# Substitutions in an antibody Fv against Crl

The target is the sigma factor-binding protein Crl from Plesiomonas shigelloides: MLVLGQPRSKLIRKLTALGPYLRESQCLEQQFFFDCLAVCANPRLPTEKREFWGWWLELQADADRQALTYQYRFGFYDKNGDWLEKPLPDKTIADEVHNTLRVFYPRLRQLLHSLEIELQPAPGVCGIDLNTAA

The starting Fv, numbered sequentially along each chain, is: VH: QVQLKESGPGLVAPSQSLSITCTVSGFSLTDYNVNWIRQPPGKGLEWLGMILPDGDTEYNSALKSRLSITKDNSKSQVFLKMNSLQTDDTARYYCARQGDFGKLYFALDYWGQGTLVTVSA VL: DIQMTQTTSSLSASLGDRVTISCRASHDIYKFLNWYQQKPDGTLKLLIYYTNKLQSGVPSRFSGSGSGTDYSLTISNLEQEDVATYFCQQSLSILTTFGGGTKLEIK

Computed backbone of the complex, before any changes:
């Protein structure tokens, strides 16, 4: 199975090496899913009850562009790991959550560039400037 | 505490294979990447490769055909094998833990002391 | 591959001096730059990660800076224990690379 000229299994292995964020069980043949539990909402709780502000990011292969397109959202992961799309609650948390994505993005882009794959925003993506160093 | 220690053969003849064991303690191999780095005498550091928690590997592209990195999670051991040794493979060989991306940005936070391997007839 | 260059291979300074060691990448590395100290006995330890973040247990006289392709390690108030070789490393790529090292001596 090829994705933009790369064996899918090779691409999965390299995406896994970028960090702990790839969720292979939520990936499809031409689509790759990442999430990040960036900021613990209440670190005083036992580990199994902790909830997190964070993000998910999805890559979709676009053969016409020879690119992976990205889309992402910020929000909340409850104690069961279920996603709730909620506004980030304050500037301190928002800055920390945004920073984790800004740190991840250059590594993702460099990896894809080394495989001759372009990384482009999906149509209508509106969010933070990912080209600003964290 | 976190520790890594390399154990190797010391002296090896050309064309033979090198086997080095990195024994770790204070962390689980199912949680952290372990990297191999070497340093020829009087020279700089050369990254050889790494093994991930799930057992996947990445290698220095120039050396990939001669390298194999494996591990035994239950024994807390990582193994480096290098084939077809030549005299320019003489170096001190290190293993190092790679820190969590979210906290240490994949920096190599703990190193073994290194073991010298001399390739000589 | 991303190449890392430390043009100064050896540096002499006096106790108490401020010393700066330079490192240049062949490509923008987006602050994924780490510094390691190698003592004369060959022991290596992490000093600084992600350009300017100080590893636990490292004295505050060590600091890092830079962006793009140009980075530096600064040691203020140089001490005898700082006699070592210092290596930069890029970790933007999975295929990580090191600079050639800068040996620091006390005169």
């Amino acid at each position: 199975m090829l994705v933009l000229g790369q064996p899918r299994s090779k691409l999965i292995r390299k995406l896994t090496a970028l960090g702990p964020y790839l969720r292979e069980s939520q990936c499809l043949e031409q689509q790759f899913f990442f999430d990040c539990l960036a900021v613990c909402a209440n670190p005083r709780l036992p580990t199994e009850k902790r909830e997190f502000w964070g993000w998910w990011l999805e890559l979709q292969a676009d053969a016409d562009r020879q690119a992976l397109t990205y889309q992402y959202r910020f929000g909340f992961y409850d104690k069961n790991g279920d996603w709730l799309e909620k506004p980030l609650p304050d500037k301190t948390i928002a800055d920390e959550v945004h920073n984790t994505l800004r740190v991840f993005y250059p590594r993702l882009r460099q990896l894809l560039h080394s495989l001759e794959i372009e990384l482009q925003p999906a149509p209508g993506v509106c969010g933070i400037d990912l080209n600003t160093a964290a | 505490q976190v520790q890594l220690k390399e154990s190797g053969p010391g002296l090896v003849a050309p064309s033979q294979s090198l086997s080095i064991t990195c024994t770790v303690s204070g962390f689980s191999l199912t949680d952290y990447n372990v990297n191999w780095i070497r340093q020829p005498p009087g020279k700089g550091l050369e990254w050889l490769g790494m093994i991930l928690p799930d057992g996947d590997t990445e290698y220095n592209s120039a050396l990939k055909s001669r390298l194999s990195i494996t591990k035994d999670n239950s024994k807390s051991q990582v193994f480096l094998k290098m084939n077809s040794l030549q005299t320019d493979d003489t170096a001190r060989y290190y293993c190092a833990r790679q820190g969590d991306f979210g906290k240490l940005y994949f920096a190599l936070d703990y190193w073994g002391q290194g073991t010298l391997v001399t390739v000589s007839a | 591959d991303i190449q890392m260059t430390q043009t100064t291979s050896s540096l002499s300074a006096s106790l108490g001096d401020r010393v700066t060691i330079s490192c240049r990448a062949s490509h923008d590395i987006y602050k994924f730059l780490n510094w390691y100290q190698q003592k004369p006995d060959g022991t290596l330890k992490l000093l600084i990660y992600y350009t300017n973040k100080l590893q636990s247990g490292v004295p505050s006289r060590f600091s890092g800076s830079g962006s793009g392709t140009d980075y530096s390690l600064t040691i203020s108030n140089l001490e005898q224990e700082d006699v070592a070789t210092y290596f930069c490393q890029q970790s933007l790529s999975i295929l990580t690379t090191f600079g050639g090292g800068t040996k620091l001596e006390i005169k």

Every structure and every effect on binding described here is predicted by computation rather than measured.

## Round 1: VH Tyr105Ile

VH Tyr105Ile, in CDR-H3, is expected to reduce affinity. The tyrosine rests against Crl Val103, whereas the shorter, branched isoleucine only grazes it. The change also spreads along the loop: VH Phe101 loses Crl Tyr21, Val103 and Phe104, while VH Leu104 picks up Tyr21 and Phe104. VL Ile2 gains Crl Gln110, but the new contacts apparently do not repay the losses. The starting design remains the baseline.

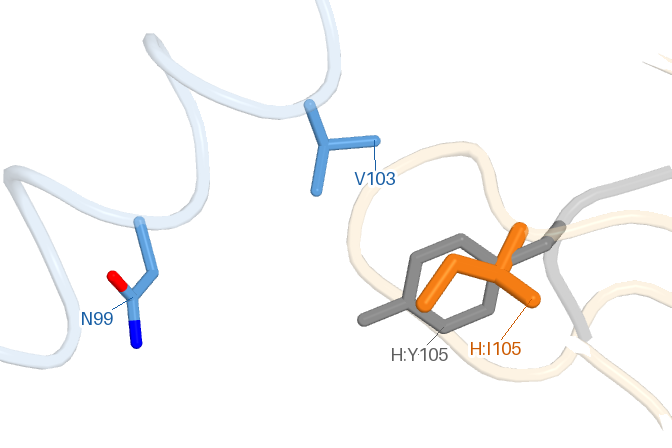
VH Tyr105Ile beside Crl Asn99 and Val103, with the old side chain gray, the new one orange and target residues blue. Dashes in these pictures mark polar contacts in a single prediction; the description keeps to bonds found in a majority of the models.

## Round 2: VH Phe101Met/Gly102Arg

With VH Phe101Met/Gly102Arg, predicted affinity is essentially unchanged. Methionine, flexible and nonpolar, covers the same Crl residues as the phenylalanine: Tyr21, Val103 and Phe104. VH Gly102 hardly reaches Crl Tyr21, while the arginine hydrogen-bonds to the backbone of Crl Leu37 and lies against Thr100. These added contacts bring no net benefit, although opposing effects of the two substitutions could be cancelling. Neither is kept.

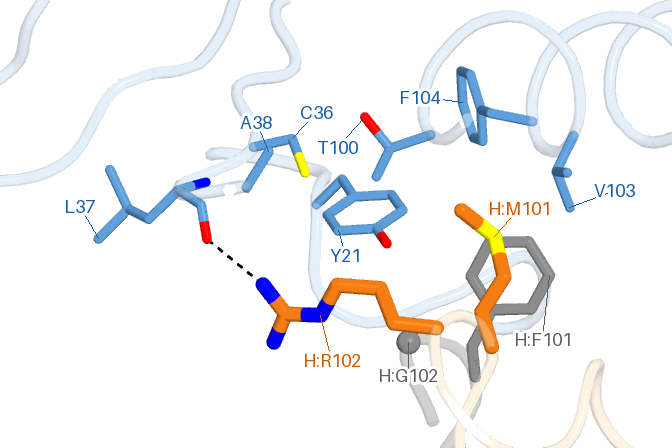
VH Phe101Met/Gly102Arg near Crl Tyr21, Leu37, Thr100, Val103 and Phe104.

## Round 3: VL Tyr30Arg

VL Tyr30Arg, in CDR-L1, is expected to reduce affinity sharply. The tyrosine does two jobs, laying its ring on Crl Pro106 and hydrogen-bonding to Arg109. The variant cannot be placed reliably on the target, so its contacts are unknown. Plausibly, arginine gives up the ring packing while bringing a positive charge toward Crl Arg107 and Arg109. The tyrosine stays.

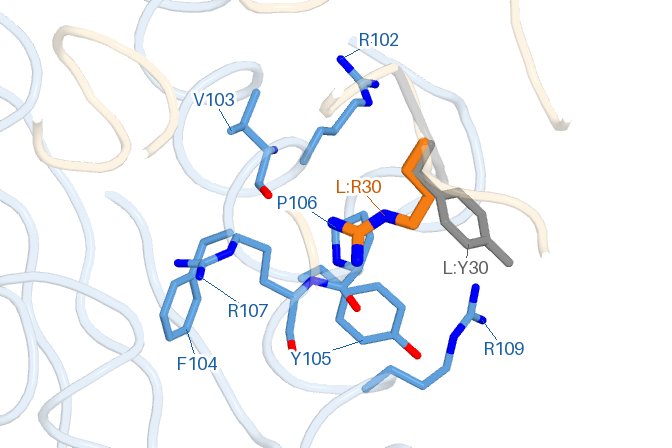
VL Tyr30Arg laid onto the baseline pose, near Crl Arg102, Pro106, Arg107 and Arg109.

## Round 4: VH Phe101Tyr/VL Leu92Val

A large drop in affinity is predicted for VH Phe101Tyr/VL Leu92Val, and no dependable binding arrangement emerges. In the baseline, VH Phe101 occupies the largely nonpolar patch of Crl Tyr21, Val103 and Phe104, where an added hydroxyl might lack a partner. VL Leu92, in CDR-L3, packs against Crl Pro106, Arg107 and Gln110, and its backbone hydrogen-bonds to Arg107. Valine may be too short to span these residues. Either substitution could be responsible, and both are dropped.

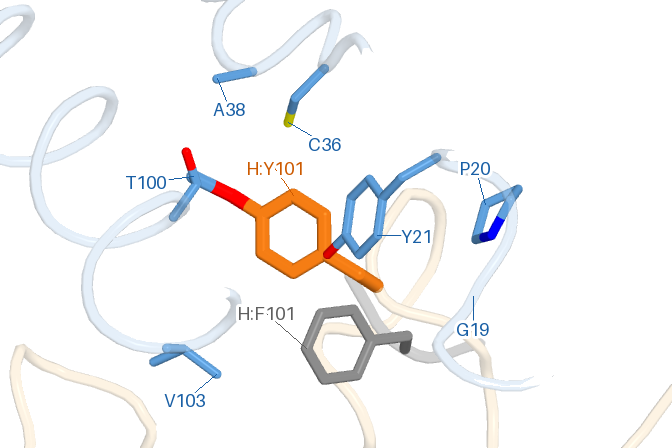
VH Phe101Tyr among Crl Gly19, Pro20, Tyr21, Thr100 and Val103.

## Round 5: VH Leu52Thr/VL Ser91Gly

VH Leu52Thr/VL Ser91Gly is also expected to reduce affinity greatly, leaving the Fv's position uncertain. VH Leu52, in CDR-H2, covers Crl Ala17, a small nonpolar residue that the shorter, more polar threonine may fit poorly. VL Ser91 hydrogen-bonds to Crl Arg107 through its backbone. Glycine retains those backbone atoms, but its flexibility could loosen the loop that presents them. The two effects cannot be separated, and the baseline stands.

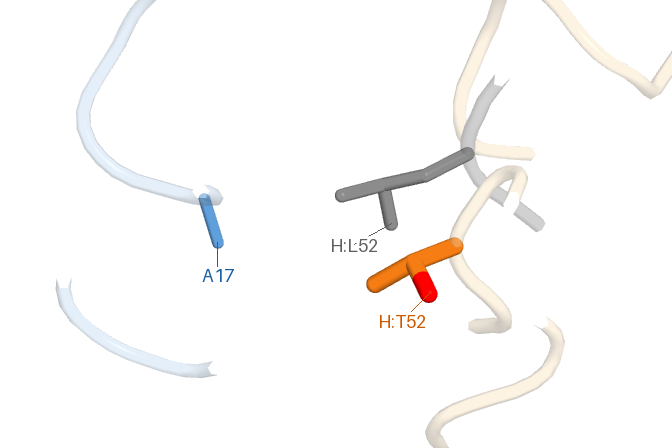
VH Leu52Thr next to Crl Ala17.

## Round 6: VH Phe106Gln/VL Lys31Asn/VL Ser93Ala

The combination VH Phe106Gln/VL Lys31Asn/VL Ser93Ala is expected to enhance affinity. In CDR-H3, the phenylalanine packs against Crl Leu18, Gly19 and Arg107. Glutamine instead forms hydrogen bonds with the Leu18 backbone and with Arg107. Its amide can both donate and accept, which may suit a spot lined by backbone groups and an arginine.

VL Lys31 gives up its packing on Crl Ala133 and its hydrogen bond to the Ala134 backbone, and asparagine merely brushes both residues. VL position 93 stays at the fringe of Crl Arg107 and Gln110. Elsewhere, framework VH Lys64 comes near the like-charged Crl Arg13. The glutamine offers the most visible explanation for the gain, but it is not tested alone. All three substitutions enter the baseline.

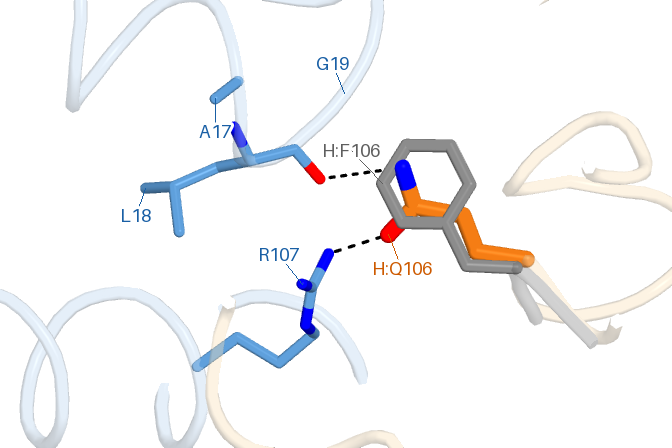
VH Phe106Gln with Crl Ala17, Leu18, Gly19 and Arg107.

## Round 7: VL Tyr30His/Leu92Ala

Predicted affinity falls steeply with VL Tyr30His/Leu92Ala, and the model settles on no trustworthy complex. Both original side chains lean on Crl Pro106. Histidine keeps a ring but may not reach Crl Arg109 as the tyrosine hydroxyl can, while alanine removes most of the surface that leucine offers Pro106, Arg107 and Gln110. This agrees with rounds 3 and 4 without showing which loss matters more. The pair is discarded.

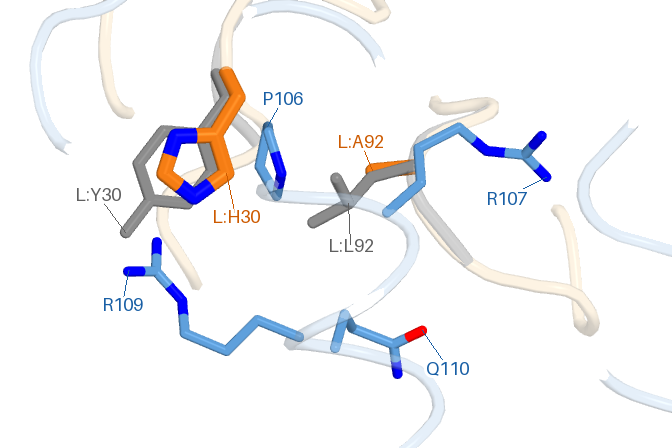
VL Tyr30His/Leu92Ala laid onto the baseline pose, facing Crl Pro106, Arg107, Arg109 and Gln110.

## Round 8: VH Tyr105Leu/VL Tyr50Glu

VH Tyr105Leu/VL Tyr50Glu is expected to reduce affinity substantially. VH position 105 loses Crl Val103 and finds no stable replacement. In CDR-L2, VL Tyr50 packs against Crl Ala134, whereas glutamate only skims Val103, a poor partner for a charge. Farther away, VH Asp56, Glu58 and Phe101 lose their packing on Crl Arg13, Lys14 and Tyr21, respectively. As in round 1, an aliphatic residue at VH 105 accompanies a disturbance at Phe101, though here the glutamate may share the blame. Both tyrosines stay.

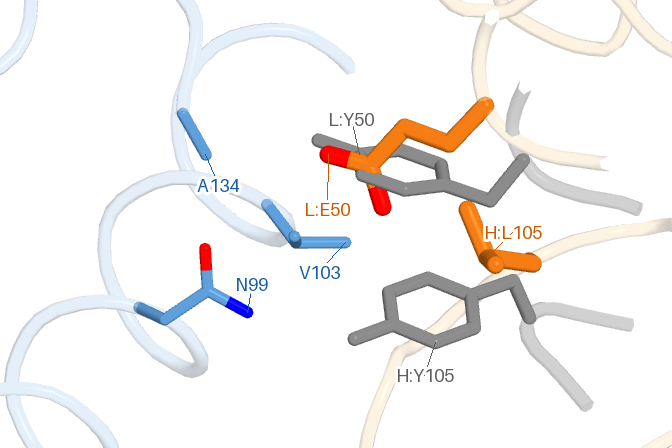
VH Tyr105Leu/VL Tyr50Glu near Crl Asn99, Val103 and Ala134.

## Round 9: VH Gly102Leu/Leu104Ile

Enhanced affinity is expected from VH Gly102Leu/Leu104Ile. The baseline glycine has no lasting contact with the target, but leucine packs against Crl Tyr21 and Thr100. VH position 104 makes no consistent contact before or after. Added nonpolar contact at 102 is a reasonable explanation, although isoleucine may help shape the loop. The arginine of round 2 also reached Thr100 without a net gain, so reach alone may not suffice.

The improvement comes even though VH Glu58 stops packing on Crl Lys14 and Ala17, and VH Gln106 loses its hydrogen bond to the Crl Leu18 backbone. Both substitutions are carried forward.

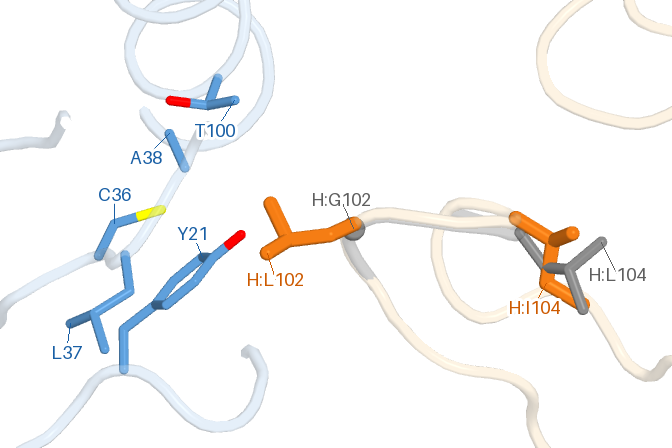
VH Gly102Leu/Leu104Ile near Crl Tyr21, Cys36, Leu37, Ala38 and Thr100.

## Round 10: VH Glu58Lys

VH Glu58Lys is expected to reduce affinity severely. This CDR-H2 glutamate still forms a salt bridge with Crl Lys14. The variant has no reliable pose, but reversing the charge would replace that attraction with repulsion from Lys14 and neighboring Arg13. Because the substitution is made alone, the loss can be assigned to this position. Glutamate is retained.

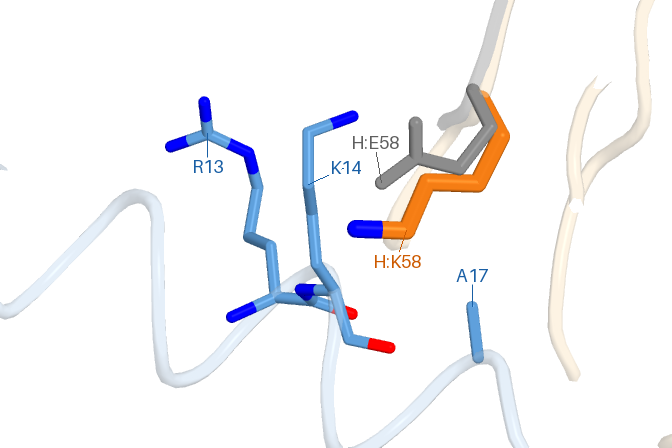
VH Glu58Lys laid onto the baseline pose, beside Crl Arg13, Lys14 and Ala17.

## Round 11: VH Leu52Asp/VL Tyr30Arg/VL Ile94Leu

For VH Leu52Asp/VL Tyr30Arg/VL Ile94Leu, the prediction is much weaker binding, with no well-defined complex. VL Tyr30Arg, which removes the ring that meets Crl Pro106 and Arg109, was very damaging alone and could account for the result. Aspartate also puts a charge where VH Leu52 covers Crl Thr16 and Ala17. Leucine changes the branching of VL Ile94, which nestles against Crl Lys14, Ala17 and Leu18. Little can be concluded about these last two substitutions, and none of the three is kept.

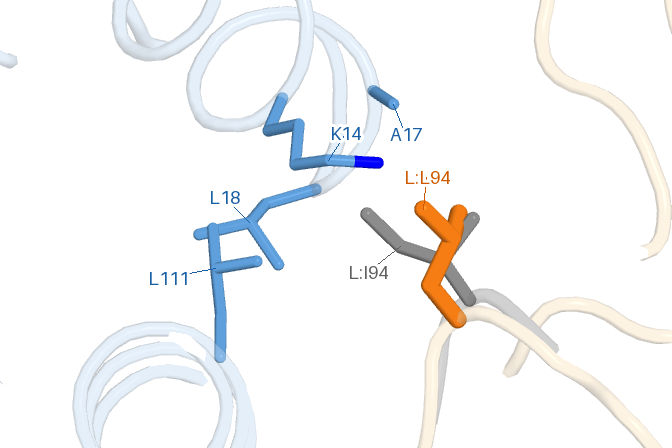
VL Ile94Leu laid onto the baseline pose, near Crl Lys14, Ala17, Leu18 and Leu111.

## Round 12: VH Glu58Phe/VH Tyr105Phe/VL Ile94Leu

VH Glu58Phe/VH Tyr105Phe/VL Ile94Leu is expected to reduce affinity markedly, and its placement on Crl is again unresolved. Phenylalanine at VH 58 cannot form the salt bridge with Crl Lys14, a likely cost given round 10. VH 105 keeps the ring that met Crl Val103 but loses its hydroxyl. VL Ile94Leu may disturb the fit against Crl Lys14, Ala17 and Leu18, but on both appearances it accompanies another suspect substitution. The baseline is unchanged.

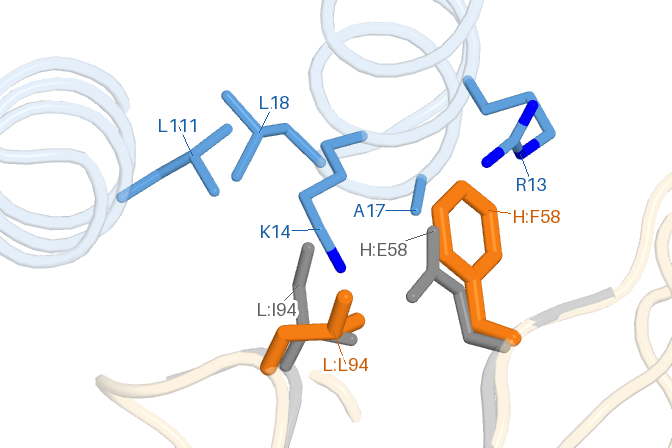
VH Glu58Phe/VL Ile94Leu laid onto the baseline pose, near Crl Arg13, Lys14, Ala17 and Leu18.

## Round 13: VH Asp56Ser

On its own, VH Asp56Ser in CDR-H2 is expected to enhance affinity. The aspartate packs against Crl Arg13 without forming a salt bridge, and serine preserves that packing. The backbone of VH Thr57 now hydrogen-bonds to Arg13, while in CDR-H3, VH Lys103 gains Crl Pro20 and VH Ile104 gains Crl Tyr21. The smaller, neutral side chain may let the heavy chain settle more snugly, though the contacts do not show how the effect reaches CDR-H3. Serine joins the baseline.

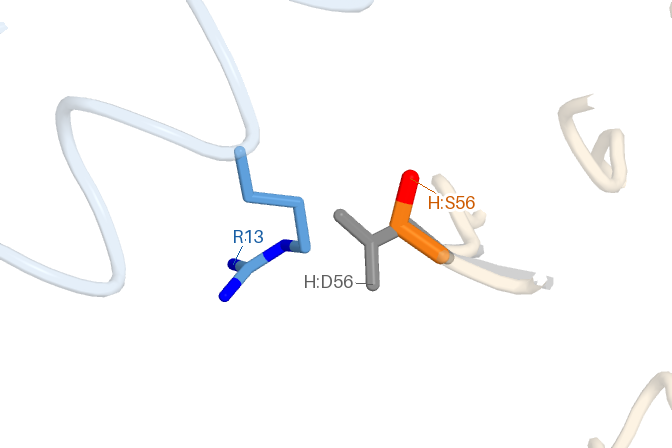
VH Asp56Ser against Crl Arg13.

## Round 14: VL Asn31Met

VL Asn31Met leaves expected affinity about where it was. Asparagine has only glancing contact with Crl Ala133 and Ala134, and methionine makes no persistent contact at all. This edge position appears to contribute little with either residue, so asparagine stays.

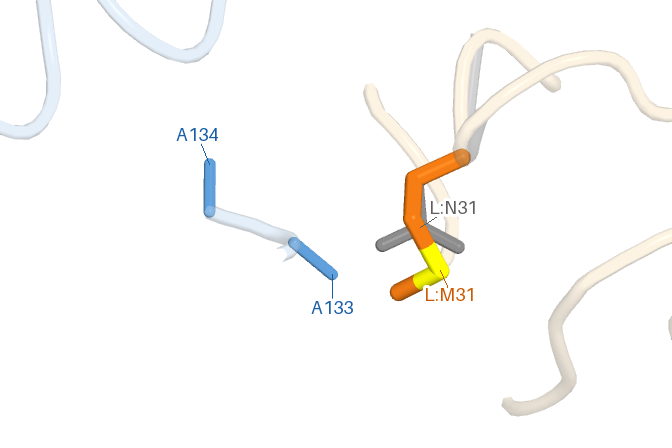
VL Asn31Met near Crl Ala133 and Ala134.

## The final design and what Crl favors

The best design is the baseline from round 13, carrying VH Asp56Ser/Gly102Leu/Leu104Ile/Phe106Gln and VL Lys31Asn/Ser93Ala. Its interface is modelled with confidence, and its predicted affinity is far above that of the starting Fv.

Its sequence is: VH: QVQLKESGPGLVAPSQSLSITCTVSGFSLTDYNVNWIRQPPGKGLEWLGMILPDGSTEYNSALKSRLSITKDNSKSQVFLKMNSLQTDDTARYYCARQGDFLKIYQALDYWGQGTLVTVSA VL: DIQMTQTTSSLSASLGDRVTISCRASHDIYNFLNWYQQKPDGTLKLLIYYTNKLQSGVPSRFSGSGSGTDYSLTISNLEQEDVATYFCQQSLAILTTFGGGTKLEIK

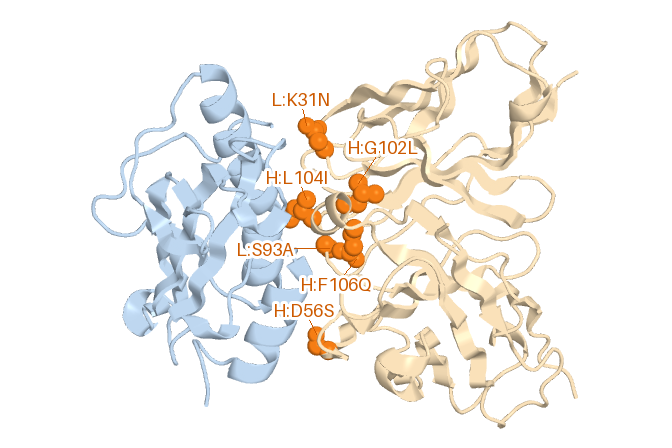
The final complex, with Crl pale blue, the Fv pale orange and side chains that differ from the start shown as orange spheres.

On the Crl helix bearing Arg13 and Lys14, the predictions favor a well-placed negative charge: VH Glu58 forms salt bridges with both in the final model. At VH 56, small neutral serine is preferred to aspartate. Nonpolar VH Leu52 and VL Ile94 cover the adjoining surface around Crl Ala17, although neither is tested alone.

On the helix running from Crl Val103 to Gln110, the predictions favor VL Tyr30 against Pro106 and Arg109, VL Leu92 against Pro106 and Gln110, and tyrosine over isoleucine at VH 105. Crl Arg107 is a hub for hydrogen bonds, from the VH Gln106 side chain and the backbones of VH Ile104, VL Ser91 and VL Leu92. VL Phe32 and Tyr50 add aromatic cover on Crl Val103.

Crl Tyr21, Val103 and Phe104 appear to suit hydrophobic CDR-H3 residues. VH Ile104 fills that role in the final model, where VH Phe101 and Leu102 are no longer among the main contacts.

The clearest things to avoid, by these predictions, are lysine at VH 58 and arginine at VL 30, both of which bring positive charge toward basic parts of Crl. Shortening VL Leu92 or making VH Leu52 polar also looks unfavorable, though that evidence comes only from combined substitutions.